The target is a PadR family transcriptional regulator from Caulobacter.

Target sequence: MASKRKPSAAAQTLLAAFLAGPANWRYGYDLTKETKVGAGTLYPLLDRWARQGLLESEWRAADAPGRPARHAYRLTSAGIVFARTWAISPAVVENLKPSMA

Starting minibinder: SEEEELKELKKEVKKIIKEQGFDFEKYDITKFVVFYNEKTGSYVLVFIRRVGKNEYKYVTIEEKNPESLLKVLKIFVKVLKEEFEEEEEEEE

This is the structural model for those sequences.
């Protein structure tokens, strides 16, 4: 399949990271360390996906001295659908069996 | 009745796909199916993608009511166009 119409490798990696725990709120800094996607690529994707309605974002003040305030992100229902389309996830294979079609 | 709601939902799905310019060929989608899942009490829309010879992947939208399903669908088709047209490449 020679499709040029899929998300970048960085985007697919980030989507997989979200799918590993879709109910969990994630922080950009932790995602950069986890996925090895650089901040210059990662934050524009997070911001765009939040504006598109694929992510919820929530600003959180620092919990303790010395910690910066930061945005937390989580997939929306639409975000989960989008992520499952393009991210590699073991759970995607079980969403629908061919016998239902 | 659920049968009438499914007919209405299927009509609205076709309308959204047509109005948004969703191109099945660009996304390797061969067809879609809409049904009611009595086990979960939800409406389900499945896009069937052919990713190889005799290889298929599925995109599933499942929501408790038709309005929620249609909202998710609209976001999904809009975002697909944006993500495909914004392929990122590293500069070298």
């Amino acid at each position: 399949m020679a499709s040029k119409r899929k998300p970048s490798a960085a985007a697919q990696t980030l989507l997989a990271a979200f799918l590993a725990g879709p109910a969990n709120w994630r922080y950009g800094y932790d995602l950069t360390k986890e996925t090895k996607v650089g901040a210059g690529t990662l934050y524009p994707l997070l911001d765009r996906w939040a504006r598109q309605g694929l992510l919820e974002s929530e600003w959180r003040a620092a919990d303790a001295p010395g910690r910066p305030a930061r945005h937390a992100y989580r997939l929306t229902s639409a975000g989960i659908v989008f992520a499952r389309t393009w991210a590699i996830s073991p759970a995607v294979v079980e969403n629908l069996k061919p016998s239902m079609a | 009745s659920e049968e009438e709601e499914l007919k209405e939902l299927k009509k609205e799905v076709k309308k959204i796909i047509k109005e948004q310019g969703f191109d099945f060929e660009k996304y390797d989608i061969t067809k879609f199916v809409v049904f009611y899942n009595e086990k979960t009490g939800s409406y389900v829309l499945v896009f069937i993608r052919r990713v190889g010879k005799n290889e298929y992947k599925y995109v599933t939208i499942e929501e408790k009511n038709p309005e929620s399903l249609l909202k998710v669908l609209k976001i999904f088709v809009k975002v697909l166009k944006e993500e495909f047209e914004e392929e990122e490449e590293e500069e070298e």

All structures and binding effects here are computed, not measured, and would need confirming by experiment.

Should swapping the binder's lysine 11 to glutamate, lysine 57 to arginine, threonine 60 to tryptophan and phenylalanine 84 to tryptophan be considered a gain of binding? Neither lysine makes steady contact, Thr60 grazes target Val81, and Phe84 rests on target Arg5, Lys6, Pro7 and Trp86.

Prediction: Yes, it gains binding and becomes the working design. Trp60 packs on target Arg84, Val93, Leu96 and Pro98, with a backbone hydrogen bond to Arg84. Trp84 hydrogen-bonds to target Arg5's backbone. Either tryptophan could be responsible.

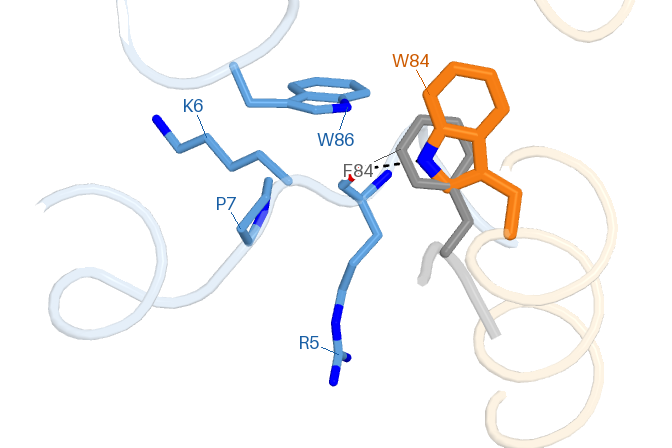
Phenylalanine 84 (gray) to tryptophan (orange), with target Arg5, Lys6, Pro7 and Trp86 (blue). In every panel, a dashed line is a polar contact in that particular model; some don't hold up in repeat predictions, and the text doesn't count them.

Does swapping aspartate 28 to asparagine, valine 59 to tyrosine, phenylalanine 76 to tyrosine and glutamate 90 to leucine hurt or help? Val59 touches target Thr85, and Phe76 target Val81 and Phe82; the others lack steady contacts.

Prediction: It hurts badly, so the working design stays. No reliable complex emerges; either tyrosine may crowd the interface.

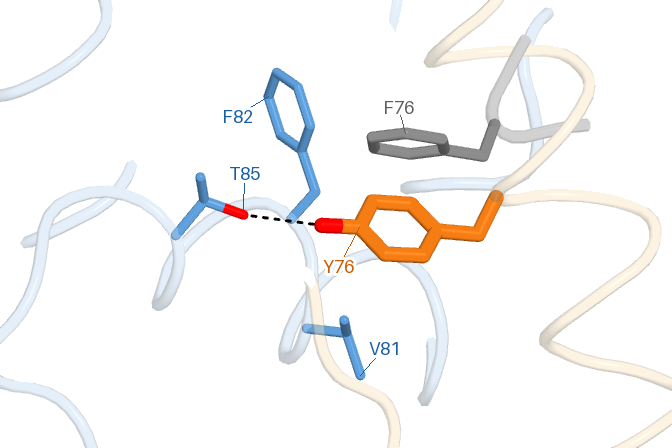
Phenylalanine 76 to tyrosine, with target Val81, Phe82 and Thr85.

Would swapping valine 72 to leucine, phenylalanine 76 to tyrosine and glutamate 83 to tyrosine weaken or strengthen binding? These second-helix residues respectively touch target Ser77 and Ala78, touch Val81 and Phe82, and salt-bridge to Arg48.

Prediction: Much weaker, most likely, with no dependable placement. Tyr76 is a recurring suspect, as its hydroxyl may suit this hydrophobic patch poorly.

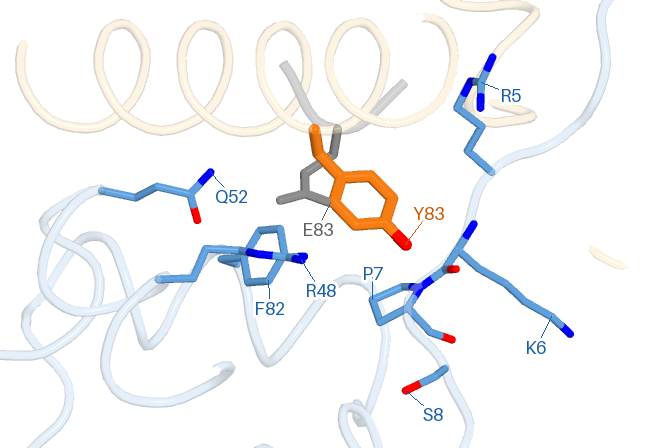
Glutamate 83 to tyrosine, with target Lys6, Pro7, Arg48 and Phe82.

Is the phenylalanine 76 to proline variant worth synthesizing for tighter binding? The ring lies against target Val81 and Phe82.

Prediction: No, it probably binds far worse. This swap alone leaves the binder's placement uncertain, plausibly by removing the ring and disrupting the helix.

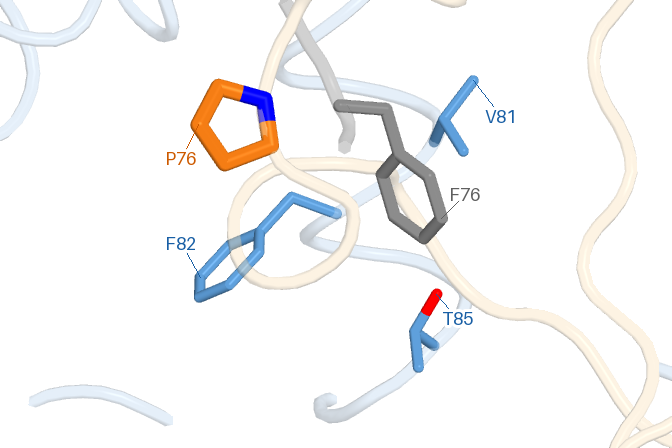
Phenylalanine 76 to proline, overlaid on the earlier pose, with target Val81, Phe82 and Thr85.

Is swapping phenylalanine 35 to alanine and tryptophan 60 to isoleucine a gain? On the binder's strands, Phe35 grazes target Ser99, while Trp60 covers target Arg84, Val93, Leu96 and Pro98.

Prediction: No, it loses heavily, yielding no trustworthy complex. Shrinking Phe35 might undermine the binder's fold, but the swaps are not separated.

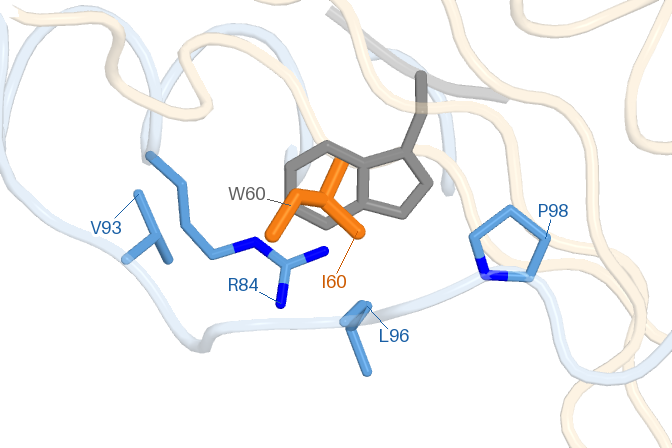
Tryptophan 60 to isoleucine, with target Arg84, Val93, Leu96 and Pro98.

Say whether tyrosine 27 to histidine, valine 44 to glutamine, arginine 57 to phenylalanine and glutamate 87 to leucine together hurt or help. Val44 brushes target Pro98 and Glu87 salt-bridges to target Arg5; the others lack steady contacts.

Prediction: They hurt greatly. With no convincing pose, the cause is unclear.

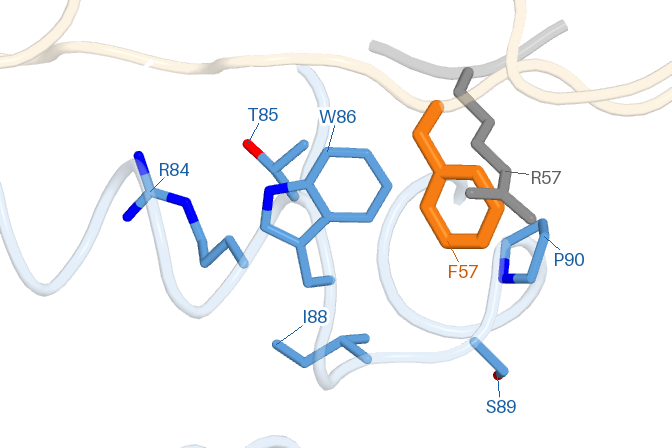
Arginine 57 to phenylalanine, overlaid on the earlier pose, with target Arg84, Thr85 and Trp86.

Would swapping valine 51 to isoleucine and glutamate 83 to methionine weaken or strengthen binding? Loop residue Val51 has no steady partner; Glu83 pairs with target Arg48.

Prediction: Stronger, most likely, and both swaps are kept. Ile51 stays out of contact, while Met83 nestles against target Lys6, Pro7, Phe82 and Trp86. Flexible hydrophobic packing apparently outweighs the salt bridge.

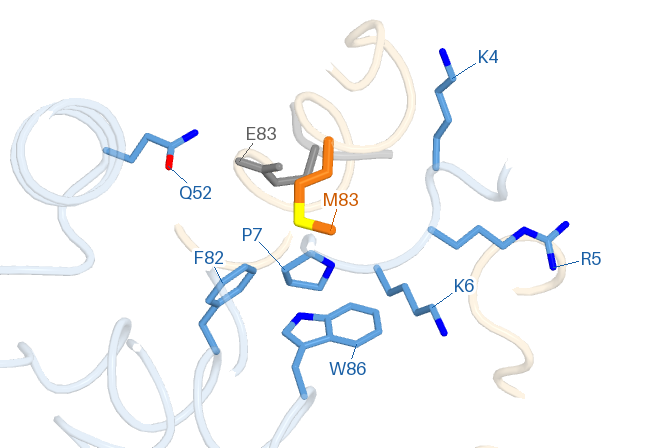
Glutamate 83 to methionine, with target Lys6, Pro7, Phe82 and Trp86.

Is a variant with tyrosine 27 to glycine, valine 72 to threonine and tryptophan 84 to isoleucine worth making? Tyr27 grazes target Arg5, Trp84 packs on it, and Val72 touches target Ser77 and Ala78.

Prediction: No, it probably binds worse. The binder shifts, Thr72 keeps only target Ala78, and Ile84 loses contact. Trp60 also releases target Arg84, and new contacts with target Lys6 and Trp86 apparently cannot compensate.

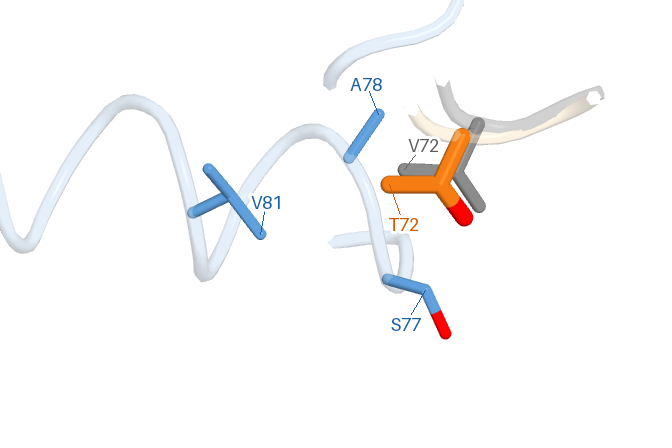
Valine 72 to threonine, with target Ser77, Ala78 and Val81.

Is swapping tryptophan 60 to isoleucine, leucine 80 to methionine and glutamate 87 to alanine a gain? Trp60 contacts target Arg84 and Leu96 through Pro98, Leu80 touches target Trp86, and Glu87 skims target Lys4.

Prediction: Yes, it gains, becoming the working design. The binder repositions, Ile60 only brushes target Val81, and Ala87 lacks steady contact. Met80 reaches both target Phe82 and Trp86, which may explain the gain. Trp60 evidently is dispensable here.

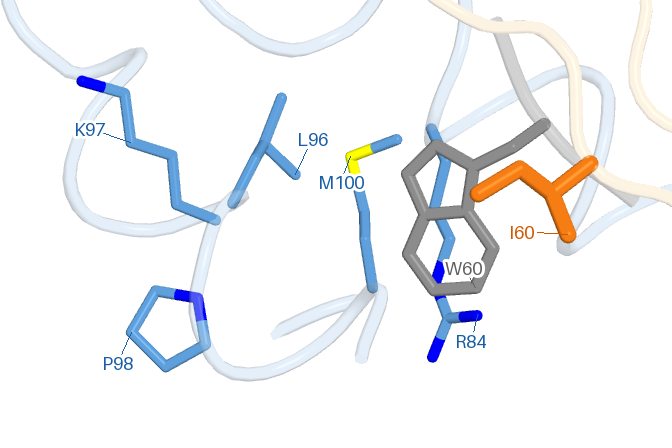
Tryptophan 60 to isoleucine, with target Arg84, Leu96, Lys97 and Pro98.

Does swapping arginine 49 to asparagine, isoleucine 75 to valine, glutamate 86 to histidine and glutamate 89 to phenylalanine hurt or help? Ile75 packs on target Ala78, Arg49 grazes target Thr85 and Trp86, Glu86 grazes target Arg48, and Glu89 has no steady partner.

Prediction: It hurts severely. The pose moves, Val75 retains target Ala78, and Phe89 finds target Pro7. Asn49 and His86 lose contact, perhaps contributing to the drop.

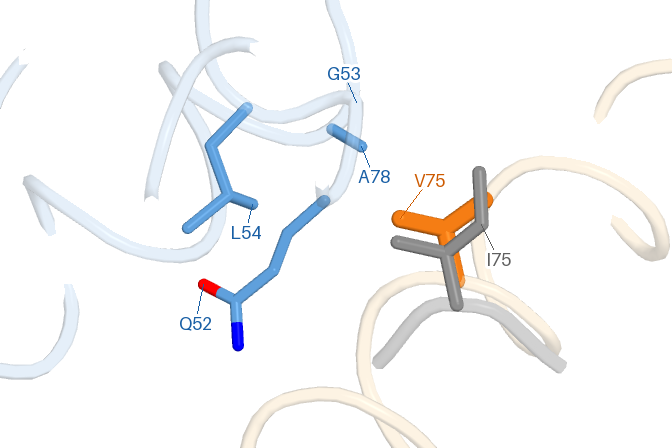
Isoleucine 75 to valine, with target Gly53, Leu54 and Ala78.

Would swapping aspartate 28 to serine and isoleucine 75 to leucine weaken or strengthen binding? Asp28 lacks steady contact; Ile75 meets target Ala78.

Prediction: Weaker, most likely. Leu75 adds target Gly53, but the binder shifts. Isoleucine's shape may fit better, though Ser28 could also matter.

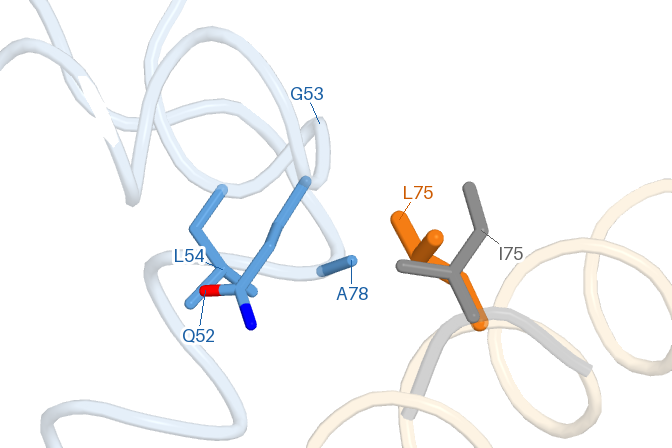
Isoleucine 75 to leucine, with target Gly53, Leu54 and Ala78.

Is the tyrosine 58 to proline variant worth synthesizing? This loop residue currently has no steady target contact.

Prediction: Yes, likely worth it, and it becomes the working design. Contacts do not explain this: Pro58 makes none, while Val72 and Met83 release target Ser77 and Phe82, respectively. Proline may stiffen the loop favorably.

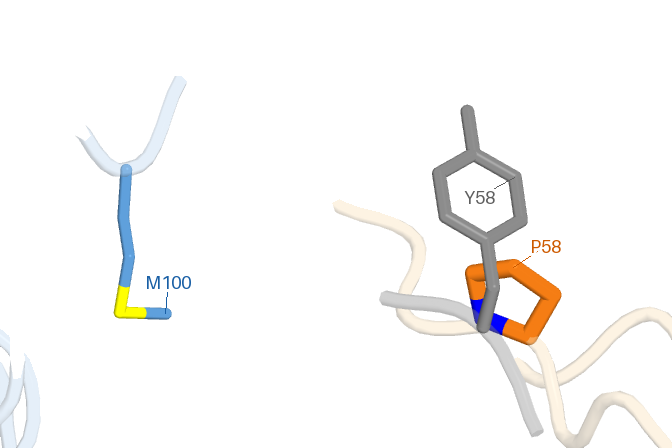
Tyrosine 58 to proline, with target Met100.

Is swapping arginine 57 to tyrosine and valine 59 to glutamine a gain? Arg57 now hydrogen-bonds to the backbone of target Arg84 and Ala87, and both binder residues pack on target Thr85.

Prediction: No, it loses a great deal. Tyr57 disengages and Gln59 moves to target Arg84. Losing the backbone bonds and Thr85 packing probably outweighs contacts gained elsewhere.

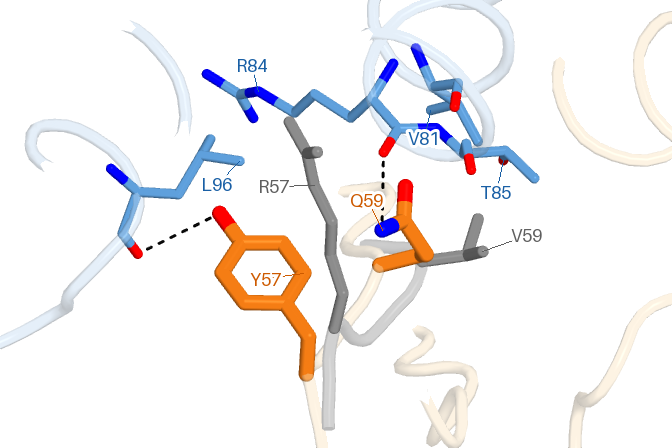
Arginine 57 to tyrosine and valine 59 to glutamine, old binder overlaid on the new pose, with target Arg84 and Thr85.

Say whether arginine 57 to proline, isoleucine 60 to glycine and glutamate 91 to lysine together hurt or help. Arg57 bonds to the target's backbone, Ile60 grazes target Val81, and Glu91 salt-bridges to target Arg5.

Prediction: They hurt badly. Pro57 touches target Val93 but cannot donate hydrogen bonds, and Lys91 brings positive charge near target Arg5. Both may cost binding, and Gly60 may loosen its strand.

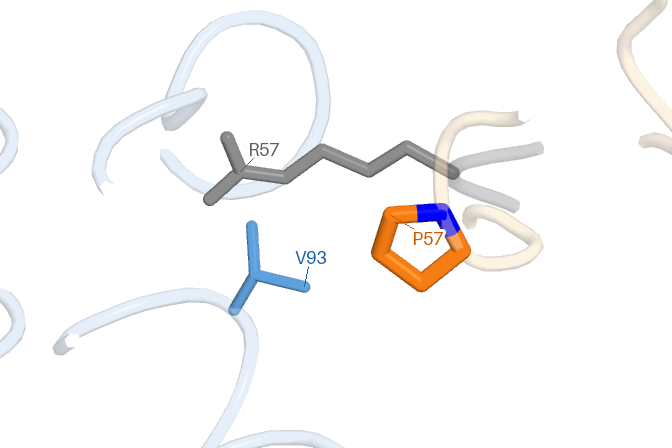
Arginine 57 to proline, old binder overlaid on the new pose, with target Val93.

Would swapping phenylalanine 32 to leucine, lysine 78 to arginine and glutamate 88 to aspartate weaken or strengthen binding? Only Glu88 touches the target, lightly, at Arg5.

Prediction: Weaker, most likely. The binder shifts, and Asp88 gains a salt bridge to target Arg5, so these contacts do not explain the loss.

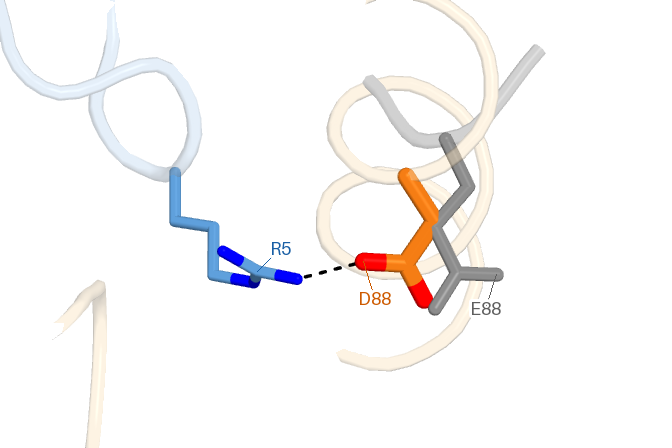
Glutamate 88 to aspartate, old binder overlaid on the new pose, with target Arg5.

Is a variant with phenylalanine 32 to leucine and tryptophan 84 to isoleucine worth making? Phe32 has no steady partner; Trp84 lies on target Lys4 and Arg5.

Prediction: No, it probably binds worse. The pose moves and Ile84 merely brushes target Arg5. A broad ring may suit these long side chains better, although Leu32 also appears in an earlier loss.

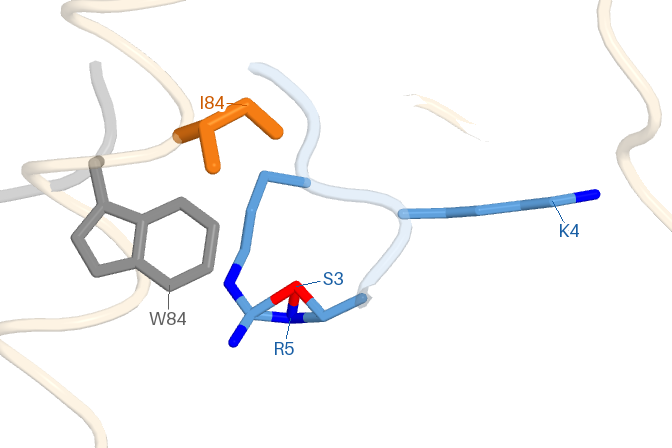
Tryptophan 84 to isoleucine, with target Ser3, Lys4 and Arg5.

Is swapping valine 46 to phenylalanine, valine 72 to threonine and isoleucine 75 to threonine a gain? Val46 lacks steady contact; the other two flank target Ala78.

Prediction: No, it loses heavily. Both threonines still reach target Ala78, but Val59 leaves target Thr85, and Met80 and Met83 leave target Trp86. Hydroxyls may suit this nonpolar spot poorly, or Phe46 may distort the binder.

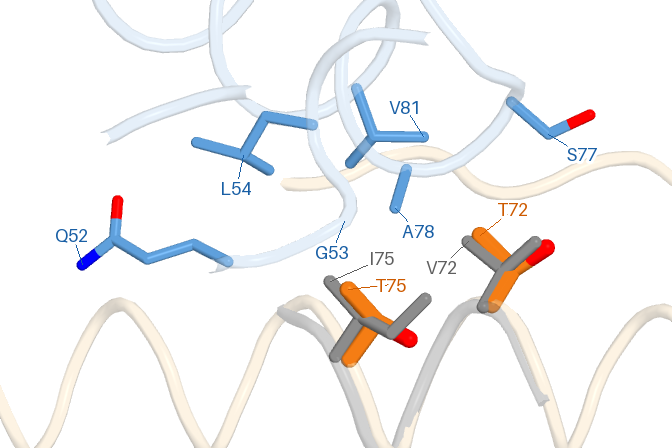
Valine 72 and isoleucine 75 to threonine, old binder overlaid on the new pose, with target Gly53, Ser77 and Ala78.

Does swapping aspartate 28 to proline, glutamate 63 to arginine, valine 79 to isoleucine and glutamate 88 to phenylalanine hurt or help? Asp28 salt-bridges to target Lys4, Val79 packs on target Gln52, Leu54 and Phe82, and the glutamates graze target Ser77 and Arg5, respectively.

Prediction: It hurts greatly, leaving no reliable pose. Removing acidic residues near the target's basic N-terminus, or crowding position 79, could be responsible.

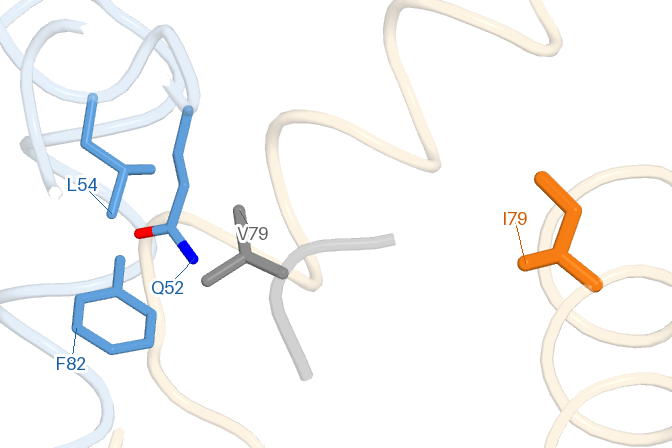
Valine 79 to isoleucine, overlaid on the earlier pose, with target Gln52, Leu54 and Phe82.

The best design overall is the tyrosine 58 to proline variant, predicted to bind far better than the start. It also carries Glu11, Ile51, Arg57, Ile60, Met80, Met83, Trp84 and Ala87.

Final sequence: SEEEELKELKEEVKKIIKEQGFDFEKYDITKFVVFYNEKTGSYVLVFIRRIGKNEYRPVIIEEKNPESLLKVLKIFVKVMKEMWEEAEEEEE

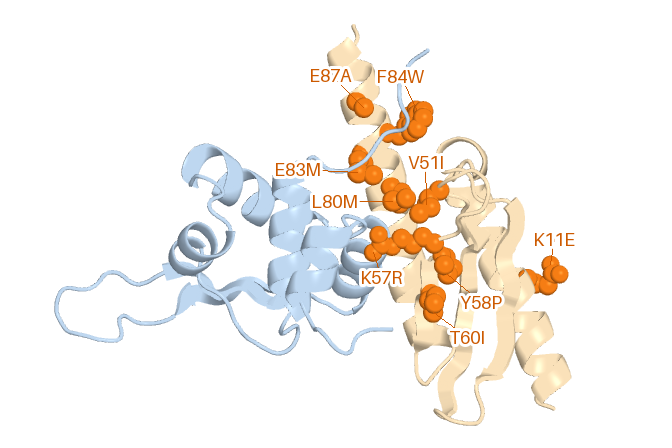
The final complex, target pale blue and binder pale orange, with changed side chains as orange spheres.

The predictions favor hydrophobic packing along the target's Ala78, Val81, Phe82 and Trp86, supplied by binder Ile61, Val72, Ile75, Phe76, Val79, Met80 and Met83. They favor binder Val59 against target Thr85, Arg57 bonding to the nearby target backbone, and proline at 58. The target's Lys4 and Arg5 appear to suit the binder's aromatic Trp84 and acidic Asp28 and Glu91, while binder Glu82 and Glu86 meet target Gln52 and Arg48.

The predictions argue against replacing binder Phe76, most clearly with proline. Less certainly, since these swaps came in groups, they disfavor polar residues at 72 and 75, replacing Arg57 or Val59, shrinking Trp84, and placing positive charge beside target Arg5.